The binder covered a patch on a DUF29 domain-containing protein from Oscillatoriophycideae, where an acid-rich helical surface lay beside a loop offering hydrophobic side chains and exposed backbone.

Target sequence: MGRSEKTAVKSLSLQITIHLLLYQFWTTERERNSNHWAAEMITFRVQLEDKLTTDLSKFLELELDNIYENARLIAEKKTGLKNLPIICPYSLTQILEKQWFPDTDNQ

Starting 63-residue minibinder: MSKKEKEKALKQLIKNTSRLIKAVTEEIINSSPAEVKANMKEYIAMFELIAKRFLRGLKIILQ

The target's helical surface included Lys58, Glu61, Leu62, Asp65, Asn66 and Glu69, and its loop ran from Ile86 to Ser91. Two binder helices lay against this site. All structures and binding changes described here were computed, not measured. Each variant was made from the current lead, the best design up to that point, and compared with it.

## Variant 1: Arg53Glu

Relative to the starting design, Arg53Glu was predicted to bind far worse. Arg53, on the binder's second helix, had formed a salt bridge with the target's Asp65 and a hydrogen bond to its Cys88 backbone. Glutamate brought negative charge to an acidic neighborhood, probably causing repulsion, and no reliable binding arrangement emerged.

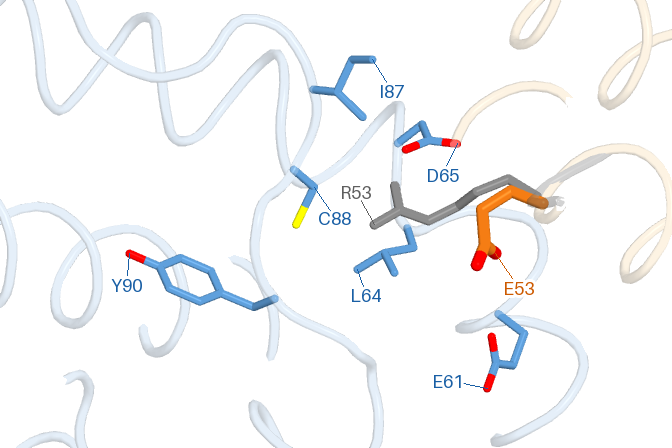
Arg53Glu overlaid on the earlier pose near target Asp65 and Cys88, with the old side chain gray, the new one orange and target residues blue. Throughout, dashed lines are the polar contacts of just the one model drawn; the text goes by what most predictions agree on, which may be fewer bonds.

## Variant 2: Arg53Val

Modeling suggested that Arg53Val loosened binding, and the binder's placement was uncertain. Valine carries no charge to repel the target's Asp65, but it cannot form arginine's salt bridge or side-chain hydrogen bonds either. Avoiding repulsion was apparently not enough.

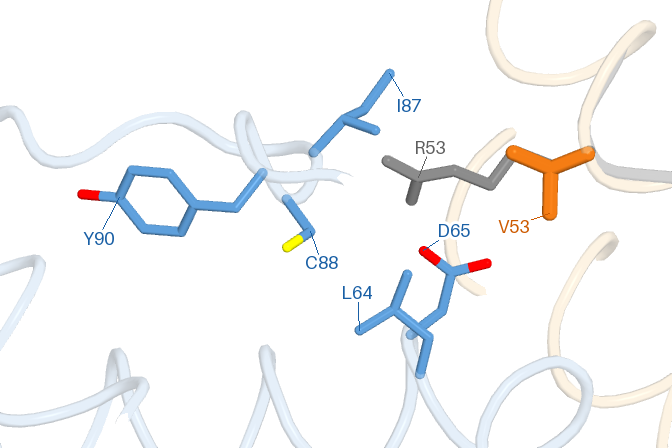
Arg53Val overlaid on the earlier pose near target Asp65 and Cys88.

## Variant 3: Gly57Ile

Gly57Ile seemed to hurt predicted binding badly. Gly57, on the second helix, had only grazed the target's Leu62. Isoleucine might have filled that space, but it branches close to the backbone and may have crowded it instead. Without a dependable model of the complex, that remained conjecture.

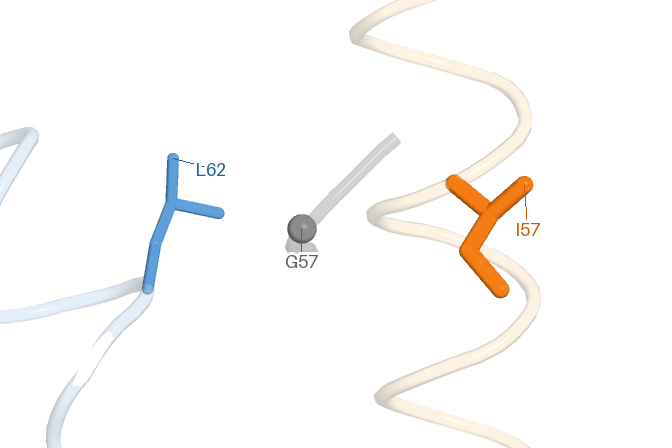
Gly57Ile overlaid on the earlier pose beside target Leu62.

## Variant 4: Ile50Lys

Ile50Lys produced tighter predicted binding and became the current lead. This second-helix position traded packing on the target's Ile87 for a salt bridge with Asp65, plausibly a good use of lysine's reach and charge.

Its neighbors adjusted. The binder's Arg53 gave up Asp65 and settled against the target's Leu64 and Cys88, binder Val24 met target Ile86, and binder Arg19 lost its hydrogen bond to the Asp65 backbone.

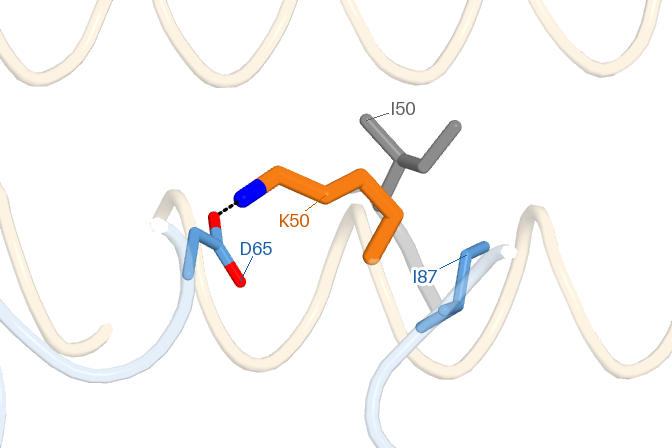
Ile50Lys with target Asp65 and Ile87.

## Variant 5: Arg53Asn

Arg53Asn was likely a major setback for predicted binding. In the current lead, Arg53 rested on the target's Leu64 and Cys88 and hydrogen-bonded to the backbone of Cys88 and Tyr90. Asparagine can also donate hydrogen bonds, but was probably too short to reach the loop. The binder could not be placed with confidence.

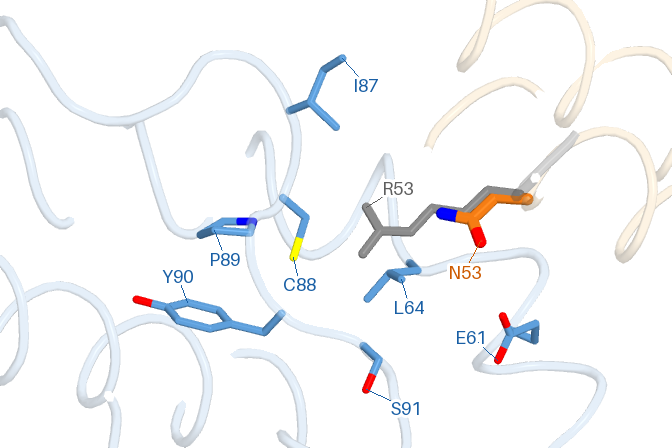
Arg53Asn overlaid on the earlier pose near target Leu64, Cys88 and Tyr90.

## Variant 6: Arg53Asn and Ile60Val

Against the current lead, Arg53Asn with Ile60Val was expected to bind far worse. The binder adopted a different pose: Asn53 lay against the target's Asp65, away from arginine's loop partners, and position 60, late in the second helix, left the target's Lys58, Glu61 and Leu62 for Ile86. Since Arg53Asn had fared poorly alone, valine's own effect was unclear.

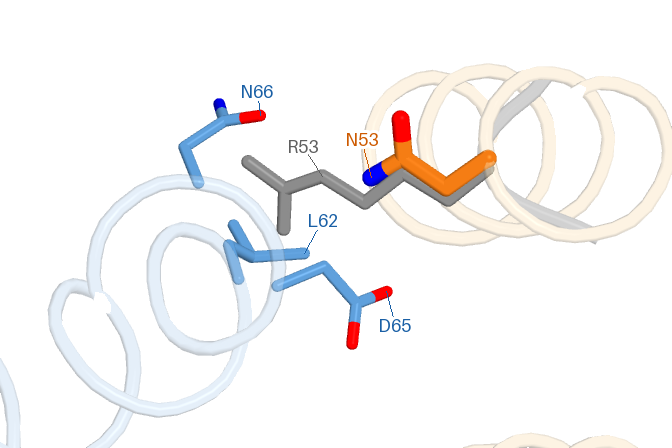
Arg53Asn near target Leu62, Asp65 and Asn66, with the old binder overlaid on the new pose.

## Variant 7: Lys8Glu

The modeled complex indicated that Lys8Glu tightened binding, and it was carried forward. Neither residue at this first-helix position made steady contact with the target. Elsewhere, the binder's Val24 gained packing on the target's Ile87, but the contacts offered no direct explanation for glutamate's advantage.

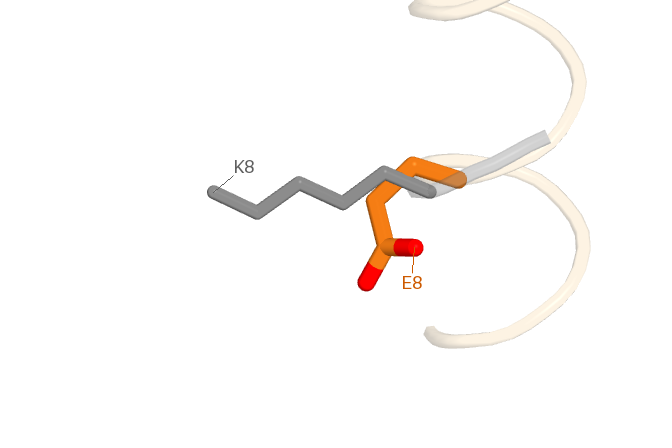
Lys8Glu, with no target residue close enough to be drawn.

## Variant 8: Gly57Arg

Gly57Arg seemed to matter little for predicted binding and was not adopted. Where glycine had brushed the target's Leu62, arginine packed on Glu61 and Leu62, hydrogen-bonded to the Glu61 backbone and formed salt bridges with Glu61 and Asp65. Position 57 thus had room for a long, flexible side chain.

The binder's Leu20 shifted from target Asp65 to Ile87, which Lys50 also reached, while binder Val24 and Glu27 lost target Ile86. Those losses may have offset the gains. The binder's Arg56 and Lys50 also already paired with the same acids.

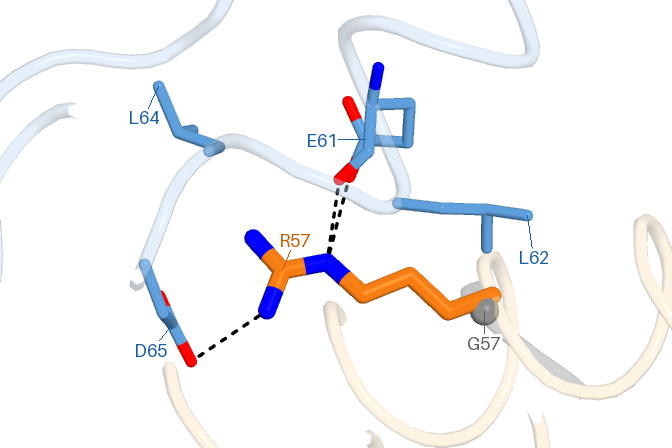
Gly57Arg with target Glu61, Leu62 and Asp65.

## Variant 9: Ala9Val and Ile61Gly

Together, Ala9Val and Ile61Gly gave much weaker predicted binding, with no trustworthy pose. The binder's Ala9, on the first helix, had lightly touched the target's Leu62, and its Ile61, on the second, had packed against it. Glycine may have removed useful hydrophobic cover, or valine may have crowded the site; the two effects could not be separated.

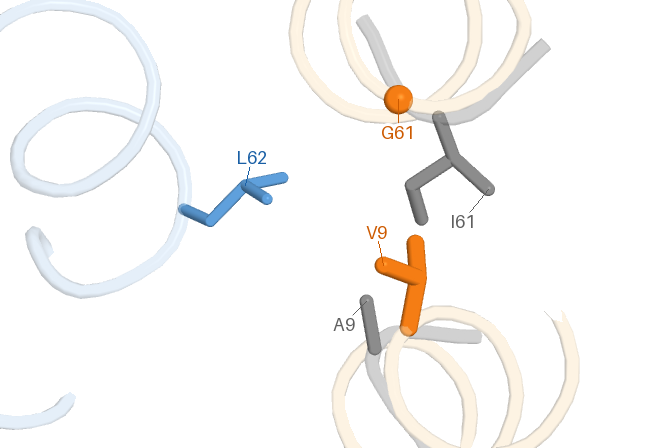
Ala9Val and Ile61Gly overlaid on the earlier pose around target Leu62.

## Variant 10: Ile29Lys

Ile29Lys was likely a wash for predicted binding and was not kept. Neither side chain at this first-helix position engaged the target consistently. The binder's Lys50 gained packing on target Ile87, while Leu20 lost target Asp65 and Val24 lost Ile86 and Ile87, with little apparent net effect.

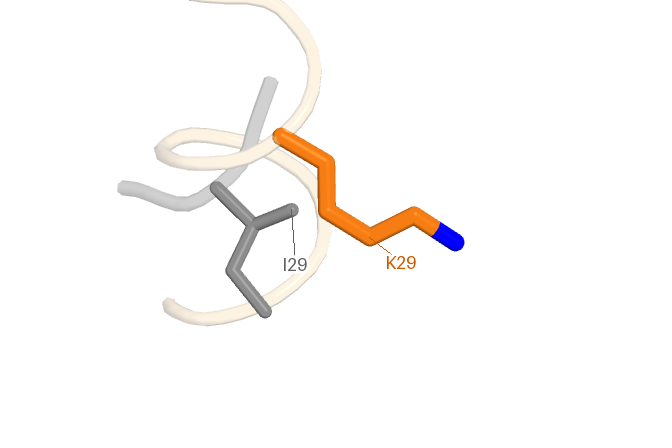
Ile29Lys, with no target residue near enough to be shown.

## Variant 11: Glu27Met and Arg53Val

Compared with the current lead, Glu27Met with Arg53Val was predicted to bind far worse, and its position on the target was unresolved. Methionine could in principle suit the target's Ile86, where first-helix Glu27 had rested. Valine, however, could not keep Arg53's hydrogen bonds to the target's Cys88 and Tyr90 backbone. Arg53Val had already been unfavorable alone, so methionine's contribution stayed unknown.

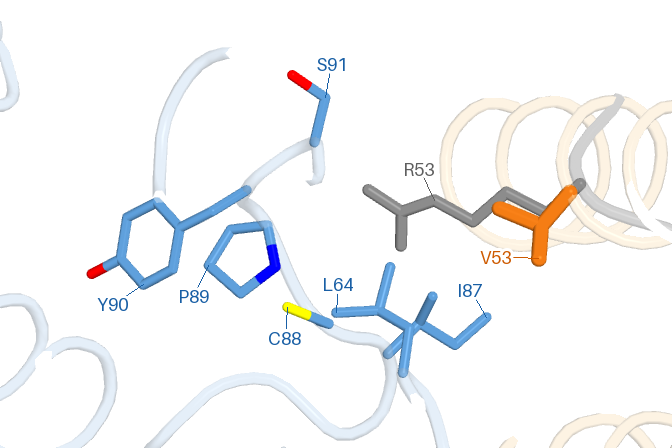
Arg53Val overlaid on the earlier pose near target Leu64, Cys88 and Tyr90.

## Variant 12: Lys50Ile

The model suggested that the reversion Lys50Ile greatly loosened binding. Position 50 exchanged its salt bridge with the target's Asp65 for packing on Ile87. The binder's Arg53 returned to Asp65 and left Leu64, and Arg19 regained hydrogen bonds to the target helix, but binder Asn16 and Val24 lost packing on target Asp65 and Ile86, respectively. Having Lys50 serve Asp65 appeared to be the better arrangement here.

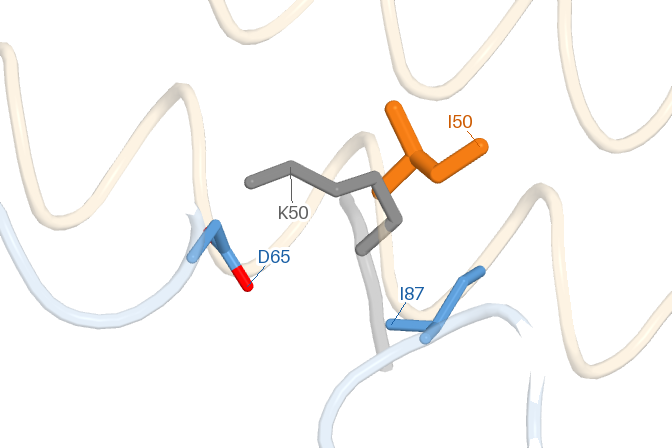
Lys50Ile with target Asp65 and Ile87.

## Variant 13: Arg56Leu

Arg56Leu seemed to help predicted binding and became the current lead. On the second helix, Arg56 had both packed on the target's Glu61 and formed a salt bridge with it; leucine kept only the packing. The contacts did not explain the gain. An exposed salt bridge can be worth little, and leucine may have covered glutamate's hydrocarbon stem at a lower cost in flexibility.

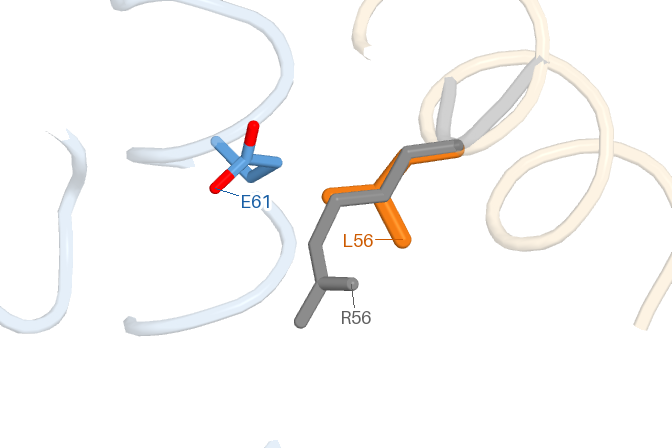
Arg56Leu beside target Glu61.

## Variant 14: Lys50Ile with Leu56 in place

Lys50Ile produced weaker predicted binding in this background. Packing on the target's Ile87 again replaced the salt bridge to Asp65. The binder's Met46 gained Ile87 and Arg19 added contacts with the target helix, but Asn16 and Val24 lost packing as before, and Arg53 lost its hydrogen bond to the target's Cys88 backbone. The added contacts apparently did not cover those losses.

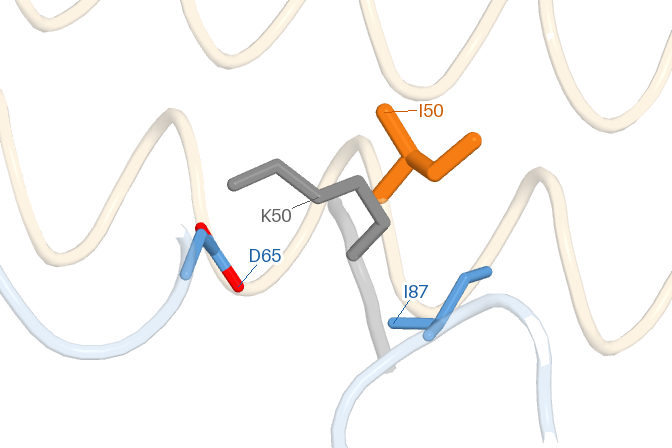
Lys50Ile in the Leu56 background, with target Asp65 and Ile87.

## Variant 15: Arg19Glu and Val24Glu

Arg19Glu with Val24Glu was predicted to be a severe setback, and no credible bound pose emerged. On the first helix, Arg19 had paired with the target's Glu69, and Val24 had packed on its Ile86 and Ile87. One glutamate would face a like charge and the other a hydrophobic patch, so either or both could have been responsible.

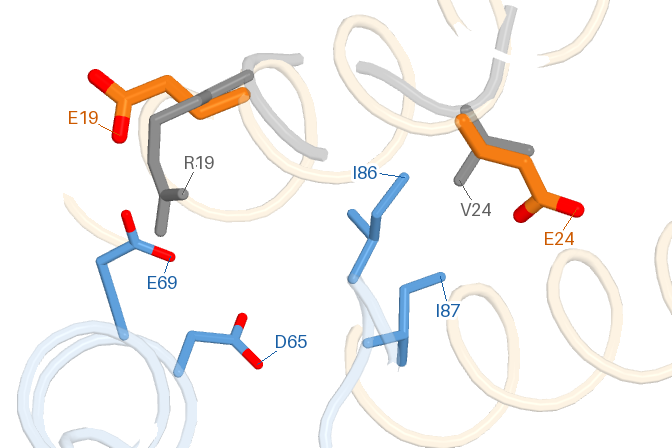
Arg19Glu and Val24Glu overlaid on the earlier pose near target Glu69, Ile86 and Ile87.

## Variant 16: Lys50Ile and Gly57Arg

Relative to the current lead, Lys50Ile with Gly57Arg was predicted to bind better, and both were carried forward. Ile50 gave up the target's Asp65 and packed on Ile87, joined by binder Met46. Arg57 replaced glycine's glancing contact with packing on the target's Glu61 and Leu62, a hydrogen bond to the Glu61 backbone and salt bridges to Glu61 and Asp65. The binder's Leu20, Val24 and Arg53 each lost some packing.

Lys50Ile alone had hurt this same lead, and Gly57Arg had been neutral in an earlier one. Arg57 plausibly took over Asp65, freeing position 50 for hydrophobic packing. With Arg56 gone, it may also have had better access to Glu61.

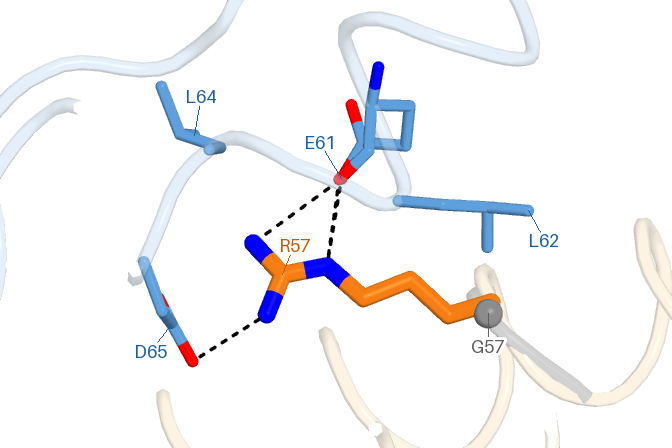
Gly57Arg in the double variant, with target Glu61, Leu62 and Asp65.

## Variant 17: Arg53Trp

Modeling indicated that Arg53Trp sharply loosened binding, leaving no convincing pose. Arg53 had been hydrogen-bonding to the target's Cys88 and Tyr90 backbone. Tryptophan is large, but its rigid ring probably could not reproduce the reach and bonding geometry of arginine's charged tip.

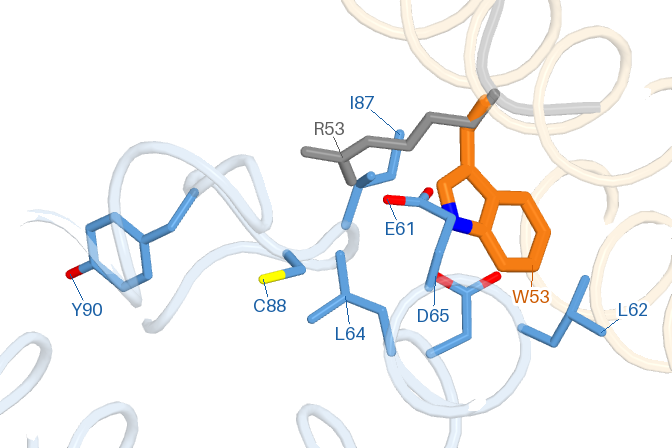
Arg53Trp overlaid on the earlier pose near target Cys88 and Tyr90.

## Variant 18: Ile50Tyr

Ile50Tyr seemed to hurt predicted binding considerably. Tyrosine still packed on the target's Ile87, but the binder's Val24 and Leu49 lost that residue, and Glu27 lost target Ile86. The bulky ring may have held its neighbors away from the loop.

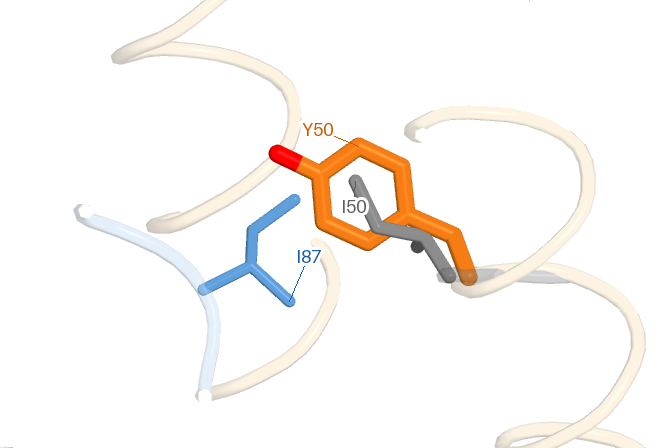
Ile50Tyr against target Ile87.

## The resulting design

The best design was variant 16, which differed from the start by Lys8Glu, Arg56Leu and Gly57Arg, with Ile50 restored. It had a confidently modeled interface and was predicted to bind far better than the starting design.

Final sequence: MSKKEKEEALKQLIKNTSRLIKAVTEEIINSSPAEVKANMKEYIAMFELIAKRFLLRLKIILQ

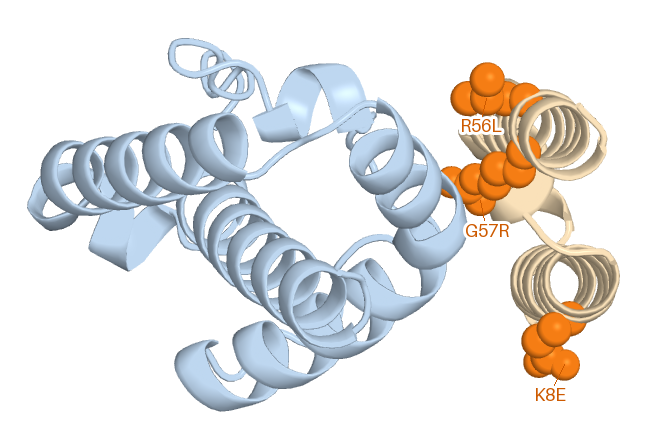
The whole final complex, with the target pale blue, the binder pale orange and side chains that differ from the start as orange spheres.

## What the predictions favored

The clearest preference was for arginine at binder position 53, reaching the target's Cys88 and Tyr90 backbone. Glutamate, valine, asparagine and tryptophan all fared worse there.

Along the target's acidic helix, the predictions favored well-placed positive charge: Arg57 for Glu61 and Asp65, with Arg19 retained at Glu69 and polar Asn16 at Asn66. Leucine was preferred at binder position 56, despite the lost salt bridge. Position 50 did better as lysine while 57 was glycine, but the best combination paired Ile50 with Arg57.

Hydrophobic side chains carried much of the remaining interface. The binder's Val24, Met46, Leu49 and Ile50 surrounded the target's Ile87, with Glu27 resting on Ile86, while binder Ile60 and Ile61 covered target Leu62. Glu8 was favored without steady contact.

The predictions argued against isoleucine at binder position 57 and tyrosine at 50. On the evidence of paired substitutions only, they also discouraged acids at 19 and 24, and valine at 9 with glycine at 61.